# Designing a minibinder against an XRE-family transcriptional regulator

The target is a transcriptional regulator containing an XRE-family HTH domain.

Target sequence: MARSMTYRIKEMLDQKGITQKELSEKTGITESAISHYVKGDRVPRGANLVKIAKALGTTADDLLSGDREMDKESDLVFAKSLIARNAADMTMDEKMEFVRLLMDKGAPDETE

Starting binder: SSEIDIEFLKDFLYNELEDAEEILEGSGEPYIKKLVKRLRQIAEETENPLILIMVLDTLVEIYEFIEEEEKRNQ

This is the structural model for those sequences.
Amino acid sequence: MARSMTYRIKEMLDQKGITQKELSEKTGITESAISHYVKGDRVPRGANLVKIAKALGTTADDLLSGDREMDKESDLVFAKSLIARNAADMTMDEKMEFVRLLMDKGAPDETE
Amino acid sequence: SSEIDIEFLKDFLYNELEDAEEILEGSGEPYIKKLVKRLRQIAEETENPLILIMVLDTLVEIYEFIEEEEKRNQ
């Protein structure tokens, strides 16, 4: 089972007792960007991935290979087969719940 | 009747939503960016595996849209 790179980063921060602020200081990456990487809103790319890996005592390859074994096309084929297997089991209540969640009824809309 | 592995599906969606967000970074598609953010929130907050399947279905359509935009811009 593949794990996300975010799980790896969070796991290593916890293991080593490194705060997000300390990671920011070690890498030169802003605290805002580090927060997004740890929350999973954004994925570190290129040089930032290498900097994070070095600060955590690992490699960019370890962060990448531990989480992803499939390419995007293979992931999409897998996703479509999972949808097809499960779509017939959806109730009207579940469909309506998803629609309500998409319309953002329970969450604030700060900008749009 | 096997139970859907919620943790596997959440991990998978987390990766794919991050990839979509990264591709859309700097994009002029503010509605799609807002939709991806909302899908992430839903995926993080729900314990219903069929809701996660609907998030996945929507994400597949977003990837197809991104591919169409990339072809049109080439």
């Amino acid at each position: 089972m593949a794990r996300s790179m975010t799980y790896r980063i969070k796991e290593m921060l916890d293991q080593k007792g490194i705060t997000q602020k300390e990671l920011s200081e070690k890498t030169g990456i802003t605290e805002s960007a580090i927060s997004h990487y740890v929350k999973g809103d954004r994925v570190p790319r290129g040089a930032n991935l290498v900097k994070i890996a070095k600060a955590l005592g690992t490699t960019a390859d370890d962060l990448l290979s531990g989480d992803r074994e499939m390419d995007k096309e293979s992931d999409l084929v897998f996703a479509k087969s999972l949808i097809a297997r499960n779509a017939a089991d959806m109730t009207m209540d579940e469909k309506m719940e998803f629609v309500r969640l998409l319309m953002d009824k329970g969450a604030p809309d700060e900008t749009e | 009747s096997s139970e859907i592995d919620i943790e596997f599906l959440k991990d998978f969606l987390y990766n794919e939503l991050e990839d979509a967000e990264e591709i859309l970074e700097g994009s002029g598609e503010p509605y799609i960016k807002k939709l991806v953010k909302r899908l992430r929130q839903i995926a993080e907050e729900t314990e219903n595996p069929l809701i996660l399947i609907m998030v996945l279905d929507t994400l597949v359509e977003i990837y197809e849209f991104i591919e169409e935009e990339e072809k049109r811009n080439q």

All structures and outcomes here are computed predictions, untested by experiment.

## Trial 1: Y63K

The Y63K variant's predicted affinity falls below that of the starting design. In the binder's third helix, Tyr63 rests against target Leu76; with lysine there, the complex cannot be modelled reliably. A flexible, charged side chain is probably a poor substitute for a ring covering a leucine. The starting design remains the template, the best design so far and the one on which each trial builds.

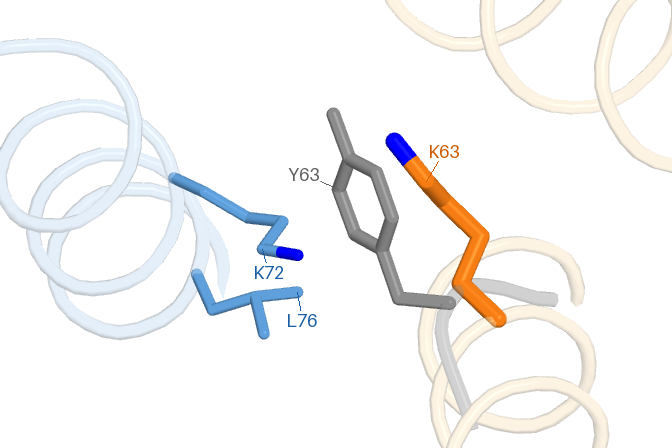
Y63K beside target Lys72 and Leu76, with the old side chain in gray, the new one in orange and target residues in blue. The close-ups each come from a single predicted structure, whose polar contacts are dashed; a bond that most other predictions lack is treated as absent in the text.

## Trial 2: T46V

With T46V, the binder is predicted to hold the target more firmly. Binder Thr46, in a loop, has no lasting partner, whereas valine grazes target Leu101. Replacing a hydroxyl with a methyl may suit this nonpolar neighbor, though distant contacts also appear, including a salt bridge from binder Glu16 to target Arg45. T46V joins the template.

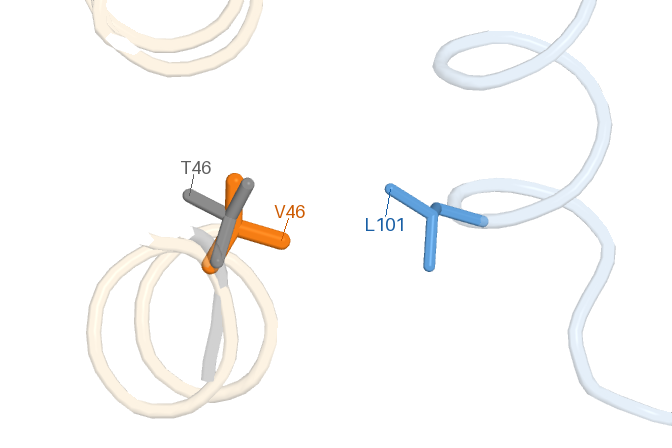
T46V near target Leu101, with the old binder laid onto the new pose.

## Trial 3: E16L/L50N

The computed outcome of E16L/L50N is an improvement in target engagement. In the binder's third helix, Asn50 keeps leucine's contacts with target Met90 and Glu94, and adds hydrogen bonds to that glutamate and the backbone of target Asp89. In the first helix, binder Leu16 gives up salt bridges to target Arg42, Arg45 and Lys72 but removes a negative charge beside target Asp75. The pose also shifts, and neither mutation can be credited alone. Both are carried forward.

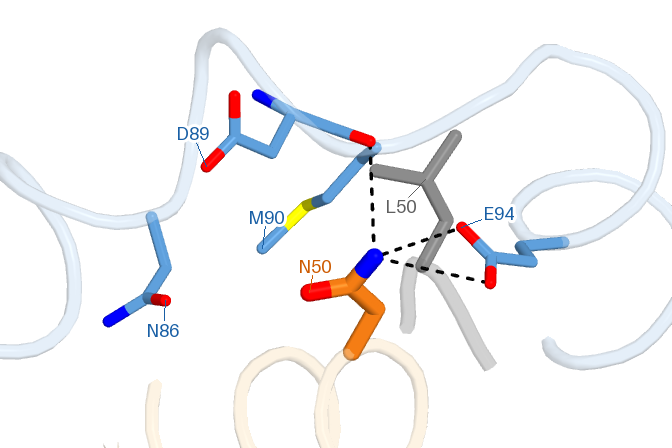
L50N among target Asn86, Asp89, Met90 and Glu94.

## Trial 4: Q41R

The modelled interface for Q41R is likely about as good as the template's. Neither glutamine nor arginine at this second-helix position makes a persistent contact, which may explain the indifference. Nearby, binder Arg38 shifts its hydrogen bond and gains a salt bridge to target Asp104, without evident benefit. The template keeps Gln41.

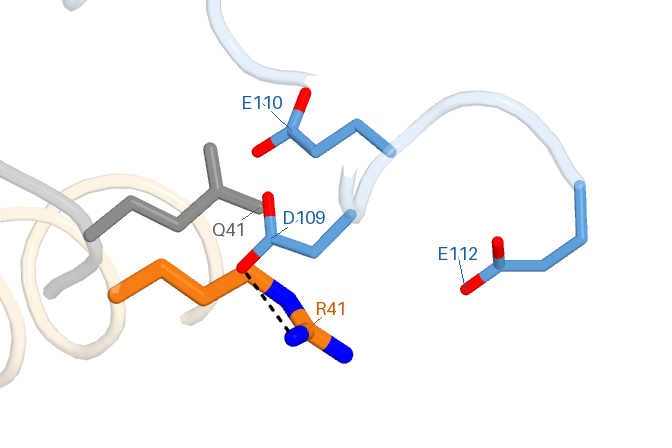
Q41R with target Asp109, Glu110 and Glu112.

## Trial 5: F12L/D19Y

The F12L/D19Y variant's affinity is predicted to rise above the template's. In the binder's first helix, Leu12 retains phenylalanine's contacts with target Asp75, Phe78 and Ala79 while losing target Tyr7 and Leu82. Binder Asp19 has no stable partner in the template, but tyrosine lies against target Arg68 and Lys72, whose long side chains can cradle a ring. That added surface may help, although the mutations are not tested separately. Both enter the template.

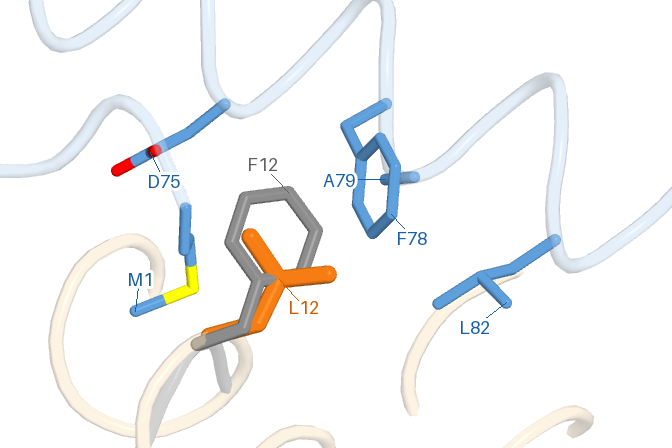
F12L near target Asp75, Phe78, Ala79 and Leu82, with the old binder laid onto the new pose.

## Trial 6: V60E/E67D

With V60E/E67D, the binder is expected to grip the target less firmly. Val60, in the binder's third helix, touches target Lys80 and Ile83; glutamate forms a salt bridge with the lysine but loses the isoleucine. Shortening binder Glu67 to aspartate withdraws a like charge from target Glu73. Both electrostatic changes look favorable, so the cost may lie in putting a carboxylate where nonpolar packing is needed. Neither mutation is kept.

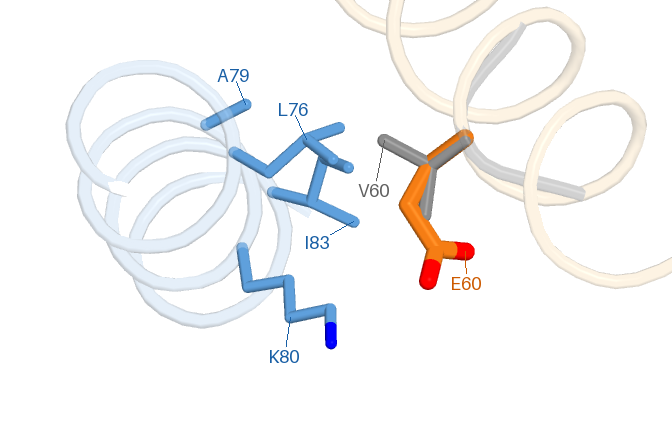
V60E among target Leu76, Ala79, Lys80 and Ile83.

## Trial 7: L12E/L16M

The predicted outcome of L12E/L16M is a large loss of engagement. In the template, binder Leu12 and Leu16 together cover target Asp75, Leu76, Phe78 and Ala79, but the variant has no dependable placement. Glutamate would bring a negative charge onto a mostly hydrophobic patch beside an aspartate, making it a likelier cause than the conservative methionine. The template is unchanged.

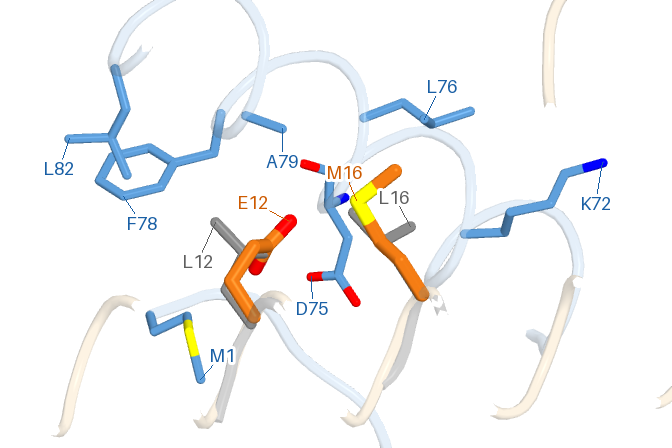
L12E/L16M laid onto the earlier design's pose, near target Asp75, Leu76, Phe78 and Ala79.

## Trial 8: I51V/M54P

For I51V/M54P, the computed interface is likely far worse than the template's. Binder Val51 preserves isoleucine's contacts with target Glu97 and Phe98. Binder Pro54 still meets target Met90 and Phe98 but lacks methionine's reach to target Glu94 and Lys95. Proline cannot donate a backbone hydrogen bond and may distort the third helix, consistent with binder Asn50 losing its bond to target Asp89. Both mutations are dropped.

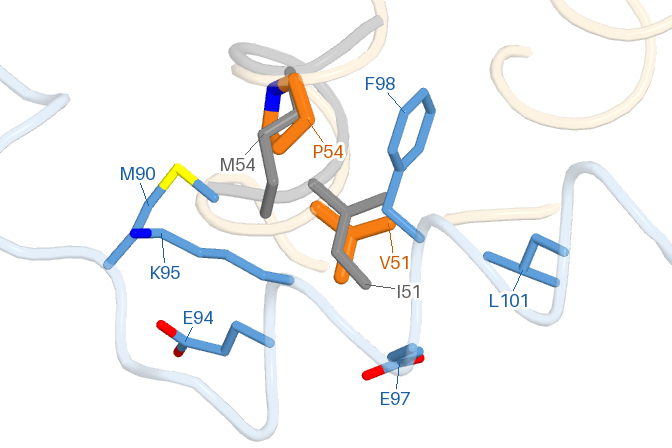
I51V/M54P against target Met90, Glu94, Lys95, Glu97 and Phe98.

## Trial 9: F8V

The F8V variant's predicted affinity stays roughly level with the template's. Valine touches target Phe78 from the binder's first helix, as phenylalanine does, suggesting that this contact does not require an aromatic ring. The template retains Phe8.

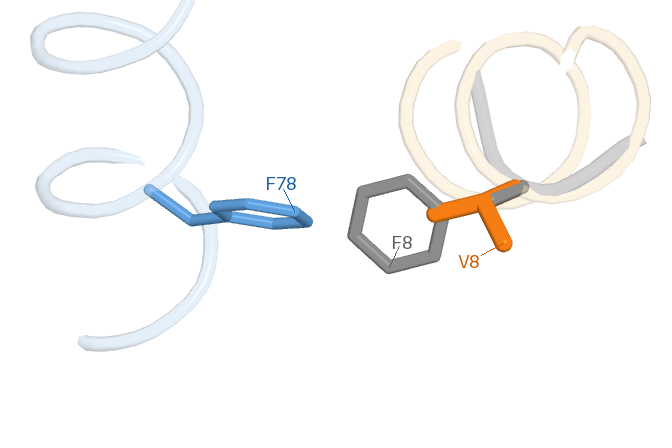
F8V beside target Phe78, with the old binder laid onto the new pose.

## Trial 10: L39V/I42E

With L39V/I42E, the modelled hold on the target is far weaker. In the binder's second helix, Leu39 brushes target Phe98 and Leu102, which the shorter valine no longer reaches. Binder Ile42 lies against target Leu101 and Leu102, while glutamate keeps only the former. A charge against leucine and the loss of nonpolar cover could both contribute. The template stands.

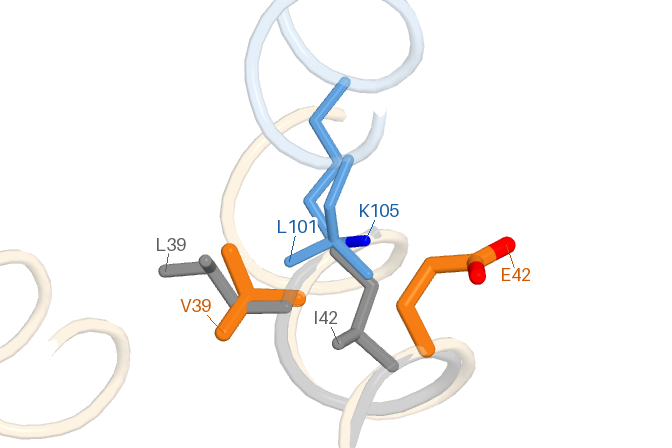
L39V/I42E near target Leu101 and Lys105, with the old binder laid onto the new pose.

## Trial 11: D11Q/L12W

D11Q/L12W brings a steep decline in predicted engagement. In the binder's first helix, Gln11 forfeits aspartate's salt bridge to target Arg3. Binder Trp12 keeps leucine's partners, reaches target Met70 and hydrogen-bonds to target Asp75, yet binder Leu16 parts from target Leu76. The bulky indole may disturb neighboring packing, or the lost salt bridge may matter more. Neither mutation is retained.

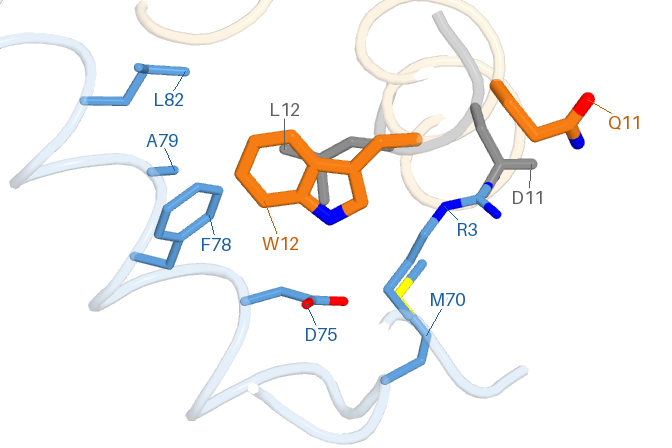
D11Q/L12W with target Arg3, Met70, Asp75 and Phe78, the old binder laid onto the new pose.

## Trial 12: R38E

The predicted interface for R38E is likely poorer than the template's. From the binder's second helix, Arg38 donates hydrogen bonds to the backbone of target Leu101 and Asp104, near the end of a helix. Glutamate cannot donate such bonds and instead leans on target Lys105, which apparently does not compensate. The template keeps Arg38.

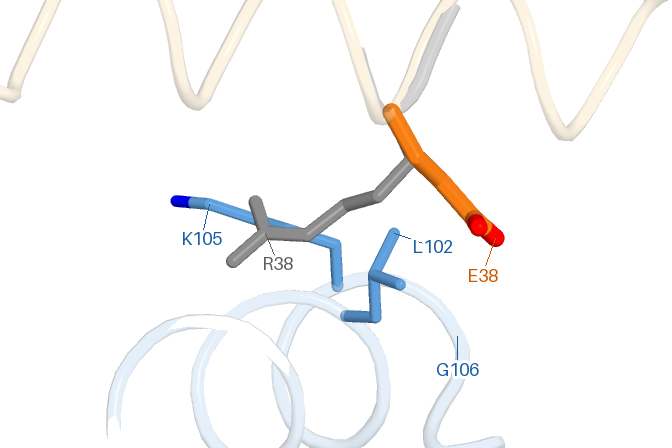
R38E near target Leu102, Lys105 and Gly106, with the old binder laid onto the new pose.

## Trial 13: N48D

The N48D variant's computed affinity sinks far below the template's. Asn48, in a binder loop, hydrogen-bonds to target Glu94. Aspartate has nearly the same shape but sets a negative charge beside that glutamate, and binder Asn50 also loses its bond to the backbone of target Asp89. Exchanging a hydrogen bond for repulsion probably explains the loss, and the mutation is discarded.

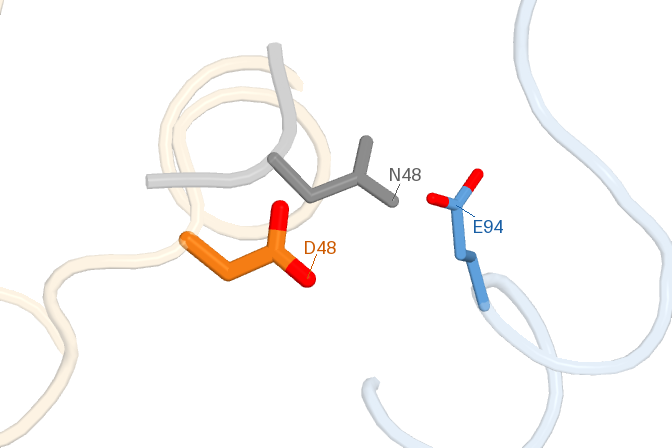
N48D beside target Glu94.

## Trial 14: E22I/R38M

With E22I/R38M, the binder is predicted to hold on much less firmly. In the template, first-helix Glu22 forms a salt bridge with target Arg68, and binder Arg38 bonds to the target backbone. Neither nonpolar replacement can supply those interactions, but the variant's bound arrangement is too uncertain to show what happens instead. The template keeps both charged residues.

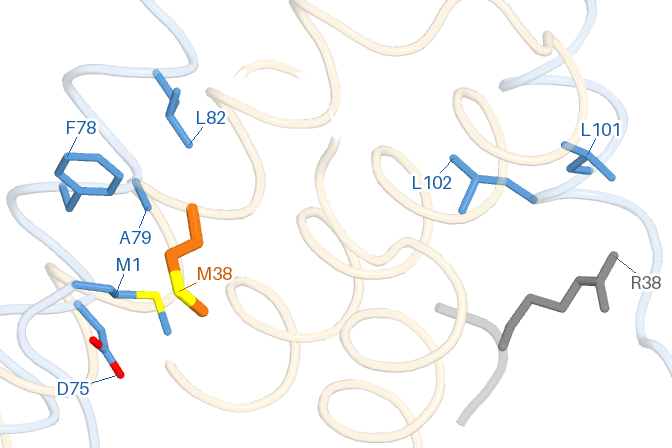
R38M with target residues including Leu101 and Leu102, the variant laid onto the earlier design's pose.

## Trial 15: I4V/D57A

The expected outcome of I4V/D57A is a loss of engagement. Ile4, near the binder's N-terminus, sits against target Asn86, whereas valine only skims that residue and target Leu82. In the third helix, binder Ala57 touches target Ile83 as aspartate does. Smaller side chains may fit more loosely, but these modest contact changes do not fully explain the result. Neither mutation is adopted.

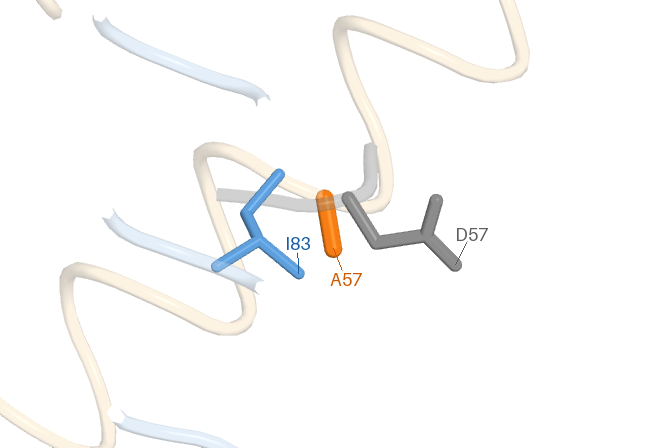
D57A beside target Ile83.

## Trial 16: E67R

For E67R, the modelled interface is likely better than the template's. Glu67, late in the binder's third helix, lies near target Glu73, and arginine turns this like-charge pairing into a salt bridge, the probable source of the gain. The first helix adjusts too: binder Asn15 and Tyr19 now hydrogen-bond to target Asp75, while binder Leu16 leaves it. E67R joins the template.

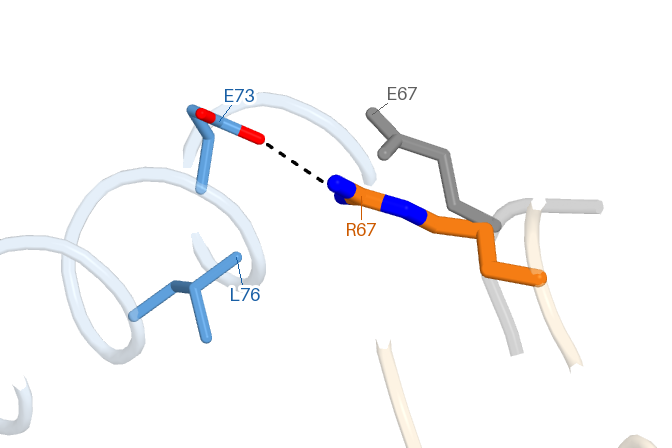
E67R with target Glu73 and Leu76.

## The final design

The best design overall carries F12L/E16L/D19Y/T46V/L50N/E67R. Its interface is modelled with confidence, and it is predicted to bind far better than the starting design.

Final binder: SSEIDIEFLKDLLYNLLEYAEEILEGSGEPYIKKLVKRLRQIAEEVENPNILIMVLDTLVEIYEFIREEEKRNQ

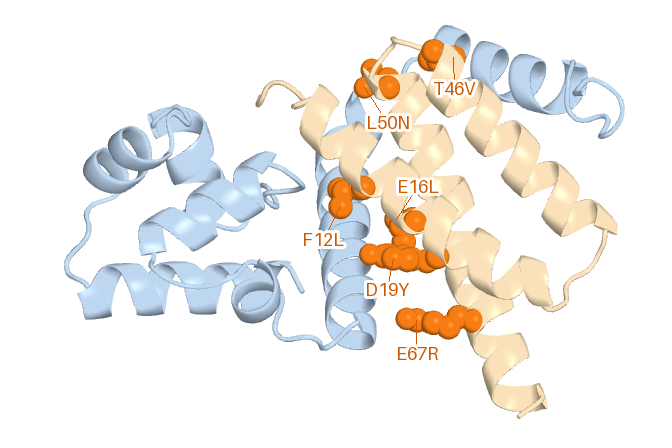
The whole final complex, with the target in pale blue, the binder in pale orange and side chains that differ from the start as orange spheres.

## What this target wants from a binder

The predictions favor nonpolar cover over the target's helical surfaces. Binder Phe8, Leu12, Ile53, Leu56, Val60 and Tyr63 cover the target stretch from Leu76 to Ile83, while binder Leu39, Ile42, Ile51, Met54 and Val55 cover that from Met90 to Leu102. Binder position 8 tolerates valine, and position 46 favors valine over threonine.

Around this core, the predictions favor polar groups matched to their partners: binder Asn48 and Asn50 at target Glu94, binder Arg38 at the backbone of target Leu101, and binder Arg67 opposite target Glu73. Support for binder Leu12, Leu16, Tyr19 and Asn50 comes only from paired mutations.

The predictions disfavor acidic residues at binder positions 38 and 48, and lysine at 63. Paired trials also caution against glutamate at binder positions 12, 42 and 60, tryptophan at 12 and proline at 54. A new salt bridge or hydrogen bond does not by itself ensure better predicted binding, and appears most useful where it also relieves repulsion and leaves the nonpolar core largely intact.